# Side-chain replacements in a nanobody designed against a WbuC family protein

The target is a cupin fold metalloprotein of the WbuC family from Pseudoalteromonas.

Target sequence: MSAAEFNQHPISKICQTDIETLIAKAKKSEHGHYRLCLHQDNAAHIQEMIIVVLAEARFPPHKHPVGKSESIHLINGSLATFIFDDNGAVQQVIKLGKGQDLMQRIEGGIWHLPICMSDYVVYHETLVGPYNKEADVILPKWSSANTDLTALEHLYSKLKKSLEKNNEYE

Starting nanobody, numbered sequentially along the chain: EVQLVESGGGLVQTGGSLRLSCTASGSISSFIIMGWYRQVPGTQYELVAGISSNGNINYEDSVKGRFTISRDNAKNTLYLQMNSLKPEDTGMYYCAGKLKGRARYSWGQGTQVTVSS

Modelled complex:
Amino acid sequence: MSAAEFNQHPISKICQTDIETLIAKAKKSEHGHYRLCLHQDNAAHIQEMIIVVLAEARFPPHKHPVGKSESIHLINGSLATFIFDDNGAVQQVIKLGKGQDLMQRIEGGIWHLPICMSDYVVYHETLVGPYNKEADVILPKWSSANTDLTALEHLYSKLKKSLEKNNEYE
Amino acid sequence: EVQLVESGGGLVQTGGSLRLSCTASGSISSFIIMGWYRQVPGTQYELVAGISSNGNINYEDSVKGRFTISRDNAKNTLYLQMNSLKPEDTGMYYCAGKLKGRARYSWGQGTQVTVSS
């Protein structure tokens, strides 16, 4: 089953029931995510989506081409986005939700990996279009996670563990 | 729904060995990835060892050389051989895996491993 659908209406609004429907679809998706594209097709100059991502969903680290920025506005849940340098070292973590930040924007050319930190996360994402998956999702040479599921699971485990609080004043 | 049941946990002295087993109610070959996870109270789950359907294996850095993951498709069983155990290996160990076509992982109930000094 496809992990995406496209809205064909020139004016649209999203209510809570729409969000609940998208969550249910994500739970049935083999990939653990689902999106409602608010634009009509991949030719749109602005790609904009409501995306649900389950905790079990797995994406490799990636970047978009220079000039193709993305932004994420949190709707529900929590998200941690890891920013990497060209050698794969984590430079920064952006945390959305749980009283922290609400939105992030990442310029094209920056390695990143958003990780769901709740049971699921819901957000609105925009990306510069037109969209071509093969050209617009660039995978790093420094990560075997794009071809090795065990490496991807290990990466997620390490990254999530790195966010543990070391509270020495418990 | 495929059920996973762990066994083989227990109390062991530092330097000792245990072998964990995880038996599946369905065919273990239906999992695109399986692994052993552990949790010490107050911490996040961590992947100890994972094995994919195409045979790729990955270990958490602190267990490399001491632990070995393996599977026996005929017995529908995943194993974790744990040698040279240390007190920091103490925790609840879970067998988990992802079935082809399913996003959610199947999880066992866990088996306790306690390593005494």
């Amino acid at each position: 089953m496809s992990a995406a659908e496209f809205n064909q209406h020139p004016i649209s609004k999203i209510c809570q029931t729409d969000i609940e429907t998208l969550i249910a679809k994500a739970k049935k998706s083999e990939h653990g995510h689902y999106r409602l594209c608010l634009h009509q097709d991949n030719a749109a100059h602005i790609q904009e989506m409501i995306i649900v991502v389950l905790a079990e969903a797995r994406f490799p680290p990636h970047k978009h081409p220079v000039g193709k920025s993305e932004s994420i506005h949190l709707i529900n849940g929590s998200l941690a986005t890891f920013i990497f340098d060209d050698n794969g070292a984590v430079q920064q973590v952006i945390k959305l939700g749980k009283g922290q930040d609400l939105m992030q924007r990442i310029e094209g050319g920056i390695w990143h990996l958003p990780i769901c930190m709740s049971d699921y996360v819901v957000y609105h994402e925009t990306l510069v279009g037109p969209y071509n998956k093969e050209a617009d999702v660039i995978l790093p040479k420094w990560s075997s996670a794009n071809t090795d599921l065990t490496a991807l699971e290990h990466l997620y485990s390490k990254l999530k563990k790195s966010l543990e609080k070391n509270n020495e004043y418990e | 729904e495929v059920q996973l049941v762990e066994s083989g946990g227990g109390l062991v002295q530092t330097g000792g060995s245990l072998r964990l087993s995880c038996t599946a109610s369905g065919s273990i070959s239906s999992f695109i990835i399986m692994g052993w996870y552990r949790q010490v109270p107050g911490t996040q789950y961590e992947l100890v060892a994972g094995i994919s359907s195409n045979g790729n294996i990955n270990y958490e850095d602190s267990v490399k050389g001491r632990f070995t993951i393996s599977r026996d498709n005929a017995k529908n069983t995943l194993y974790l051989q744990m040698n040279s155990l240390k007190p920091e290996d103490t925790g609840m160990y879970y067998c988990a895996g992802k079935l082809k076509g399913r996003a959610r992982y199947s999880w066992g109930q866990g088996t306790q491993v306690t390593v005494s000094s």

All structures and all effects on binding described here are computed, not measured.

## 1. Glutamate at 58, lysine at 102

The first mutant has glutamate in place of Asn58 in CDR2 and lysine in place of Arg102 in CDR3. Asn58 lies against target Thr150 and His154, hydrogen bonding to the latter, while Arg102 only grazes target Glu30. If both replacements are introduced, binding is predicted to stay about the same, so the starting design remains the parent, the best design so far. Glu58 keeps the old contacts and adds target Ala151, a gain perhaps offset by the like charge of nearby Asp148. Lys102 stays peripheral.

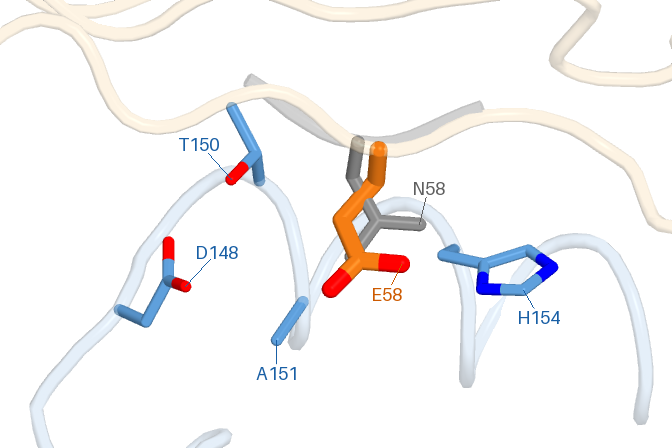
Glutamate (orange) in place of Asn58 (gray), with target Asp148, Thr150, Ala151 and His154 in blue. Throughout, dashed lines are the polar contacts of just the one model drawn; a bond that most other predictions lack is treated as absent in the text.

## 2. Asparagine at 98

Asparagine stands in place of Lys98, a CDR3 residue in marginal contact with target Glu30. By the model's reckoning, this mutant is a far weaker binder than the parent, and it is dropped. The nanobody docks differently, with Asn98 against target Leu149. The lysine's sparse contacts do not explain so large a loss, although it may help shape CDR3.

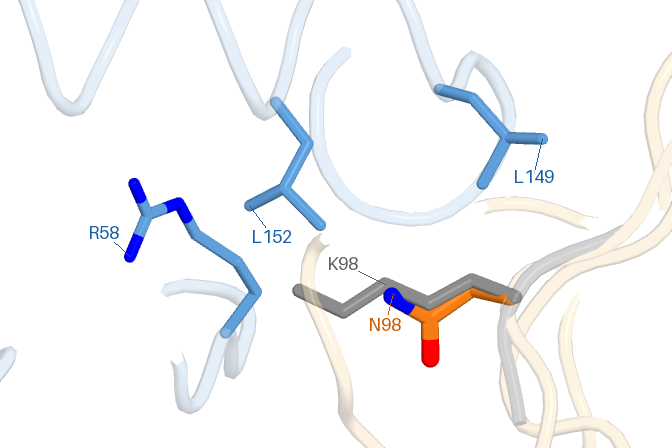
Asparagine in place of Lys98 near target Arg58, Leu149 and Leu152, with the parent superposed on the new pose.

## 3. Leucine at 32, alanine at 105

This mutant carries leucine in place of Ile32 in CDR1 and alanine in place of Tyr105 in CDR3. Ile32 rests on target Leu149; Tyr105 contacts target Glu56 and Glu153 and hydrogen bonds to Glu153. Of the two designs, the better predicted binder is the parent, which is kept. The pose changes, bringing Leu32 to target Pro60 and Ala105 to Leu149. Losing the tyrosine's ring and hydroxyl is a plausible cause, but neither replacement is tested alone.

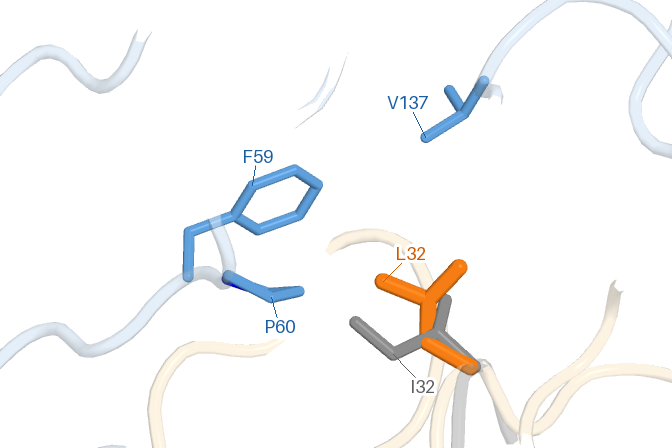
Leucine in place of Ile32 near target Phe59, Pro60 and Val137, with the parent superposed on the new pose.

## 4. Valine at 33

Valine is put in place of Ile33, which reaches from CDR1 to target Leu149, Thr150 and Glu153. Engineered into the parent, the replacement loosens modelled binding and is not retained. One carbon smaller, Val33 merely brushes Thr150, and binder Tyr37 loses its hydrogen bond to Glu153. The position probably needs enough bulk to reach the target helix.

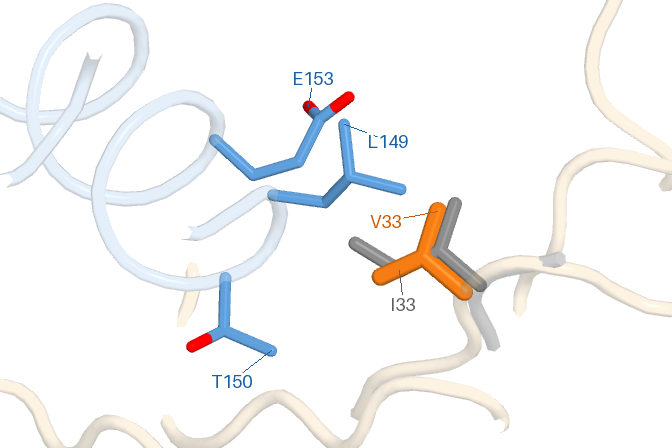
Valine in place of Ile33, with target Leu149, Thr150 and Glu153.

## 5. Arginine at 30, histidine at 58

Arginine in place of Ser30, a CDR1 residue without a stable target contact, accompanies histidine in place of Asn58, which touches target Thr150 and His154. In the model, the pair appears to impair binding, and the parent stands. His58 lies against Thr150, Ala151 and His154 but lacks the asparagine's hydrogen bond to His154. That loss may matter, though an effect of Arg30 cannot be excluded.

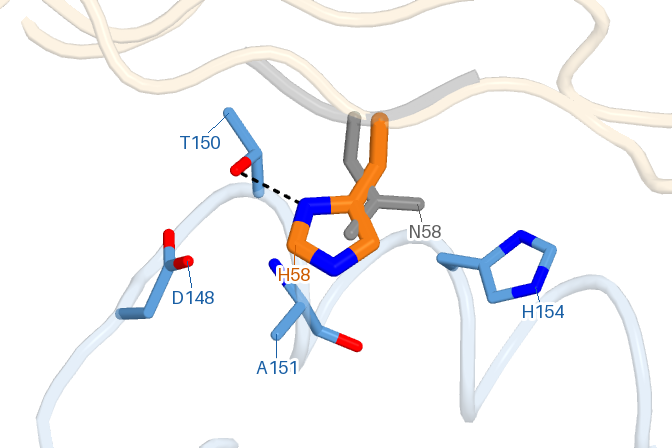
Histidine in place of Asn58, with target Asp148, Thr150, Ala151 and His154.

## 6. Serine at 50

Gly50 in CDR2 scarcely reaches target Thr150. It is serine in place of this glycine that is assessed here: predicted binding improves, and the mutant becomes the parent. Ser50 sits against Thr150 and hydrogen bonds to target His154. Binder Asn58 gains a backbone hydrogen bond with His154, while Tyr37 loses its bond to target Glu153. A small hydroxyl side chain seems to fill a gap and give the histidine a polar partner.

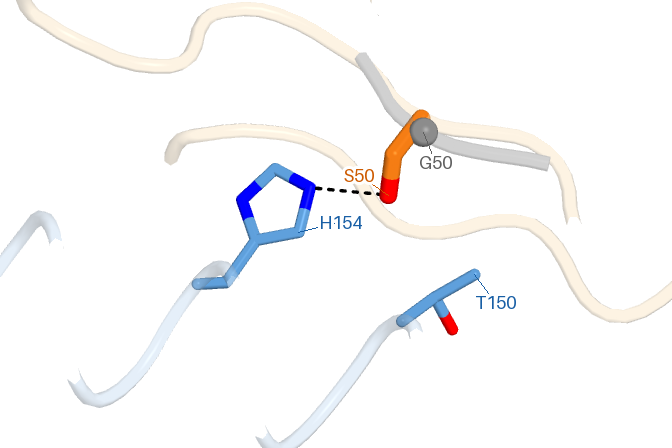
Serine in place of Gly50, with target Thr150 and His154.

## 7. Serine at 58

The next mutant has serine in place of Asn58, which now contacts target Thr150 and His154, with a hydrogen bond to the first and a backbone hydrogen bond to the second. If serine is introduced, binding is expected to stay about the same, and the parent is unchanged. Ser58 reproduces all these contacts, suggesting that a smaller polar residue suffices. Binder Arg104 also gains a salt bridge to target Asp119, without evident benefit.

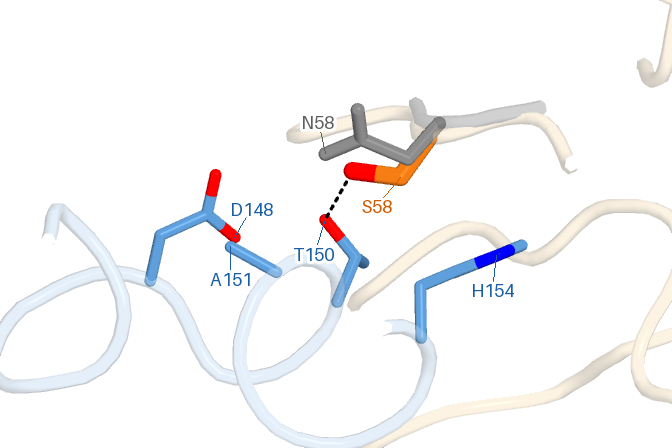
Serine in place of Asn58, with target Asp148, Thr150, Ala151 and His154.

## 8. Histidine at 50

Histidine stands in place of Ser50, which touches target Thr150 and hydrogen bonds to His154. The model reckons this mutant a far weaker binder than the parent, so serine stays. His50 contacts Thr150 and Glu153 but makes no bond to His154. Binder Leu47 loses its contact with His154 and its backbone hydrogen bond to target Ser157, and binder Ile33 parts from Glu153. The ring is probably too large for the space and displaces its neighbours.

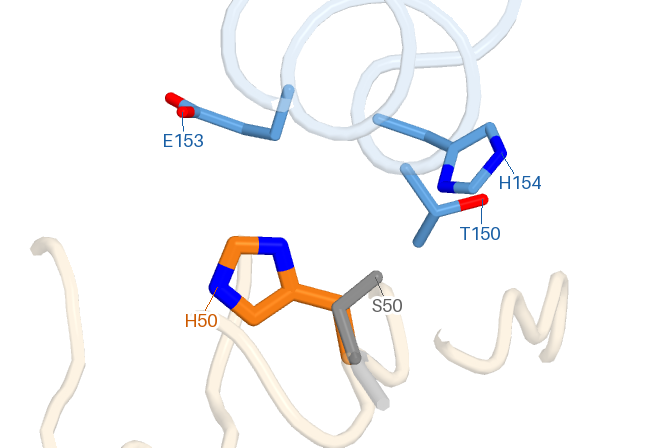
Histidine in place of Ser50, with target Thr150, Glu153 and His154.

## 9. Serine at 56

Serine is put in place of Asn56, a CDR2 residue that lies against target Asp148 and hydrogen bonds to it. Built into the parent, the replacement roughly preserves computed binding and is not carried forward. Ser56 only skims Asp148 and Thr150, while binder Arg104 gains the salt bridge to target Asp119. Either the lost bond contributes little or the salt bridge compensates.

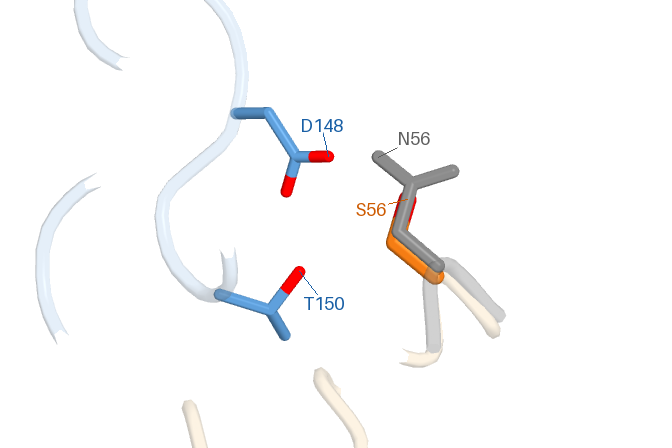
Serine in place of Asn56, with target Asp148 and Thr150.

## 10. Glycine at 50, histidine at 58

This mutant combines glycine in place of Ser50 with histidine in place of Asn58. Both parent residues touch target Thr150 and form hydrogen bonds with His154. Of parent and mutant, the better predicted binder is by far the parent, which is retained. Gly50 hardly meets Thr150, and His58 contacts Thr150, Ala151 and His154 without hydrogen bonding. The reversion undoes the gain of mutant 6, and the histidine may add to the cost.

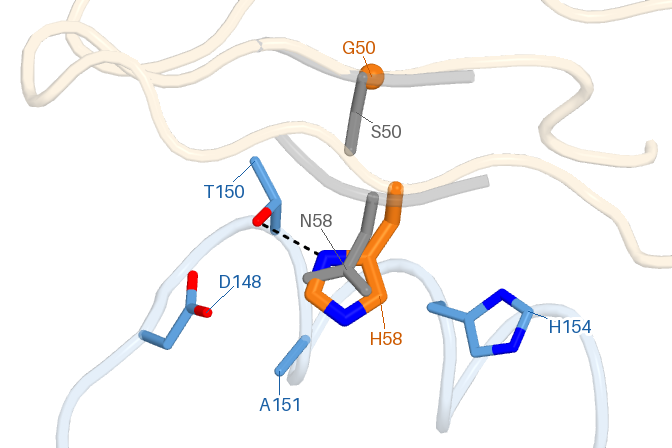
Glycine in place of Ser50 and histidine in place of Asn58, with target Asp148, Thr150, Ala151 and His154.

## 11. Glutamine at 57

Glutamine stands in place of Ile57, a CDR2 residue at the fringe of target Thr150. The replacement appears to have essentially no effect on modelled binding and is not adopted. Gln57 is equally peripheral, which may explain the tolerance. Binder Arg104 gains contacts with target Glu56 and Asp119, while binder Asn56 loses its hydrogen bond to Asp148.

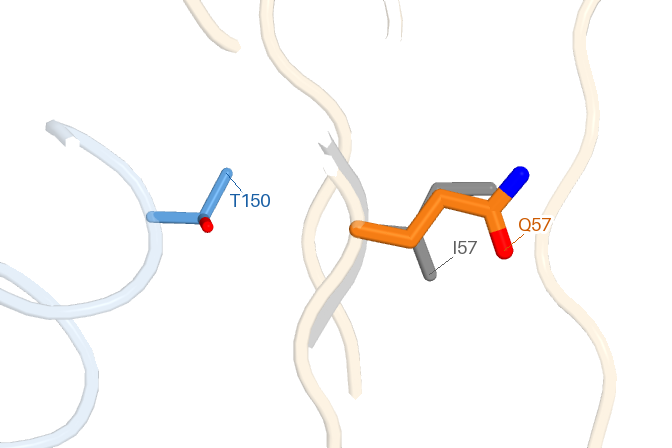
Glutamine in place of Ile57, with target Thr150.

## 12. Alanine at 33

Binder Ile33 spans target Leu149, Thr150 and Glu153. Here it is alanine in place of Ile33 that is examined: predicted binding worsens greatly, and the parent stands. Ala33 retains only Leu149. Binder Asn56 also loses its bond to target Asp148, and binder Tyr105 its contact with target Glu56. Together with the valine mutant, this suggests that the penalty grows as the side chain shrinks.

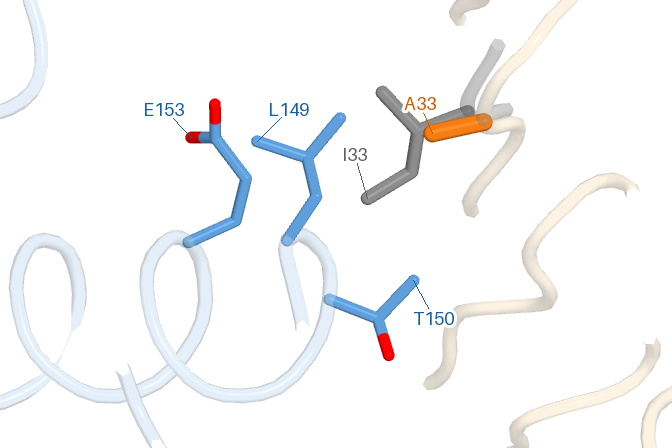
Alanine in place of Ile33, with target Leu149, Thr150 and Glu153.

## 13. Leucine at 50, histidine at 105

Leucine in place of Ser50 is paired with histidine in place of Tyr105. Ser50 touches target Thr150 and bonds to His154; Tyr105 touches target Glu56 and bonds to Glu153. If both are introduced, binding is predicted to weaken, so neither is kept. Leu50 contacts Thr150 and Glu153, His105 barely reaches Glu153, and both hydrogen bonds disappear. As with His50, binder Leu47 loses its backbone bond to target Ser157, which hints at crowding, although either replacement could be responsible.

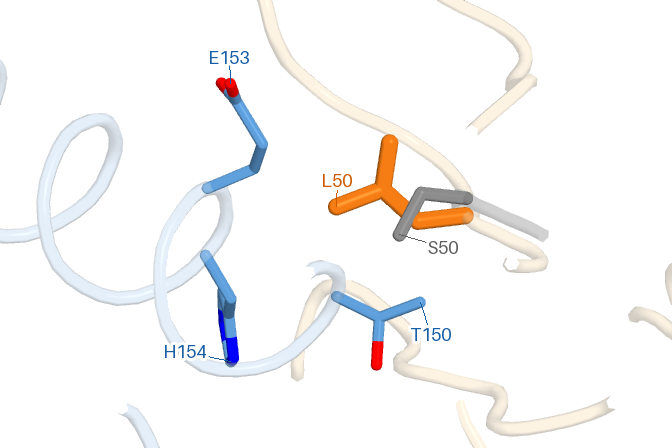
Leucine in place of Ser50, with target Thr150, Glu153 and His154.

## 14. Tyrosine at 57, isoleucine at 59

This CDR2 mutant has tyrosine in place of Ile57 and isoleucine in place of Tyr59, residues that graze target Thr150 and His154, respectively. The pair appears to impair computed binding and is discarded. The new side chains remain marginal, but binder Asn56 and Asn58 lose their respective hydrogen bonds to target Asp148 and Thr150. The effect may be indirect, through the shape of the loop.

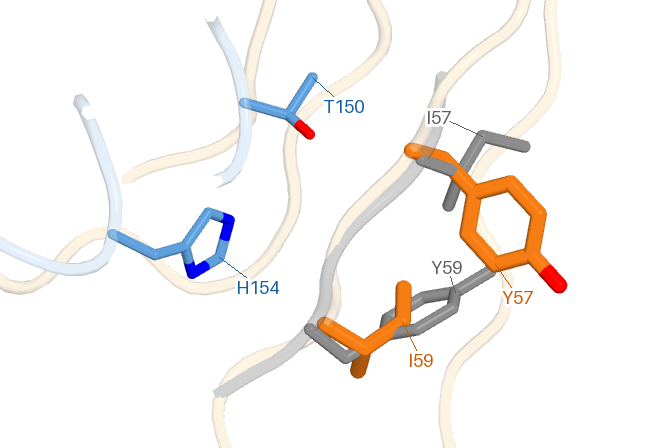
Tyrosine in place of Ile57 and isoleucine in place of Tyr59, with target Thr150 and His154.

## 15. Tyrosine at 56

Tyrosine is put in place of Asn56, the hydrogen bond partner of target Asp148. By the model's estimate, the mutant is a far weaker binder than the parent, and it is rejected. The complex cannot be modelled with confidence, so no contacts explain the result. Since serine is tolerated, the aromatic ring may simply be too bulky.

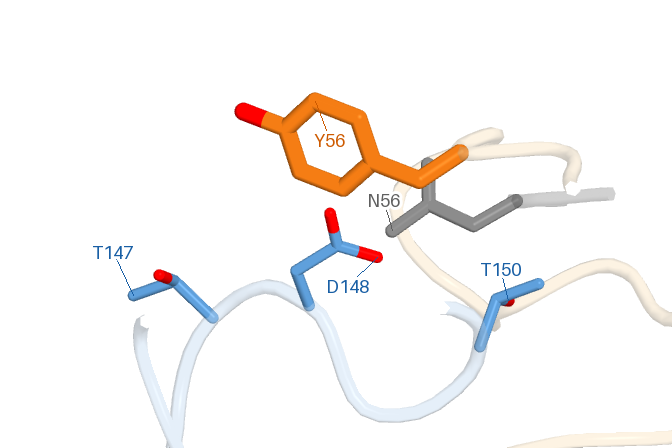
Tyrosine in place of Asn56, with target Thr147, Asp148 and Thr150.

## 16. Tryptophan at 33, threonine at 50

This mutant has tryptophan in place of Ile33 and threonine in place of Ser50. Ile33 contacts target Leu149, Thr150 and Glu153, while Ser50 touches Thr150 and bonds to His154. Of the two designs, the better predicted binder is the mutant, which becomes the parent.

Trp33 lies on Thr150 and Glu153, and Thr50 keeps the serine's interactions while also packing against His154. Binder Lys98 and Arg104 gain hydrogen bonds to the target backbone at Glu30 and Asp119, respectively, and Arg104 meets target Leu54. Binder Asn56 and Asn58 lose some packing. The broad indole and the added methyl group may fit the helix more closely, but their contributions cannot be separated.

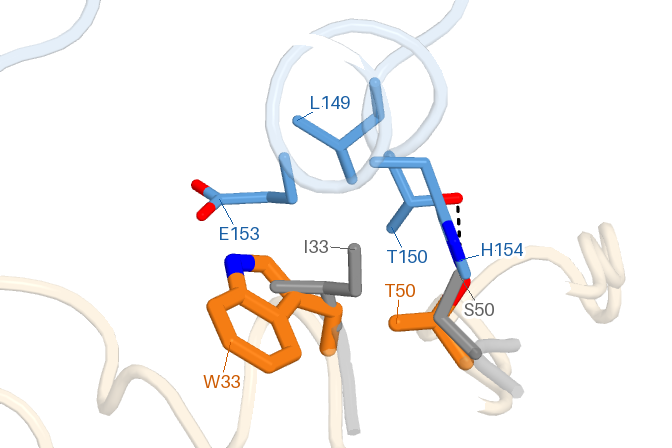
Tryptophan in place of Ile33 and threonine in place of Ser50, with target Leu149, Thr150, Glu153 and His154.

## The resulting design and the target's preferences

The best design is mutant 16, which differs from the start by tryptophan in place of Ile33 and threonine in place of Gly50. It is predicted to bind far better than the start, with a confidently modelled interface.

Final sequence: EVQLVESGGGLVQTGGSLRLSCTASGSISSFIWMGWYRQVPGTQYELVATISSNGNINYEDSVKGRFTISRDNAKNTLYLQMNSLKPEDTGMYYCAGKLKGRARYSWGQGTQVTVSS

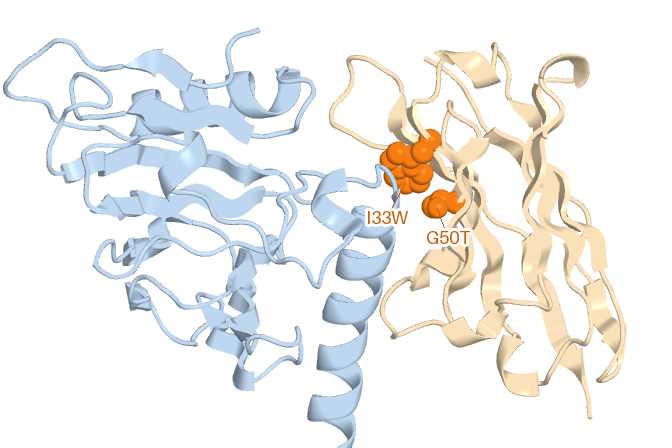
The final complex, with the target pale blue, the binder pale orange, and Trp33 and Thr50 as orange spheres.

The predictions favor a binder that fits closely against the target helix at Thr150, Glu153 and His154. Binder position 33 calls for a large hydrophobic side chain and position 50 for a small hydroxyl that bonds to His154, with tryptophan and threonine the best pair tried. Position 58 accepts polar residues that keep a hydrogen bond to His154, and position 56 suits asparagine or serine.

Around this core, framework Leu47 contacts target Glu153, His154 and Ser157, framework Gln44 contacts Glu164, and CDR3 Arg104 forms salt bridges with target Glu56 and Asp119, although none of these three binder positions is varied. The predictions also favor keeping Lys98 and, less certainly, Tyr105. They disfavor shrinking residue 33, glycine or a bulky residue at 50, and tyrosine at 56. Histidine at 58 and the combination of Tyr57 with Ile59 also look unfavorable, on the evidence of double mutants only.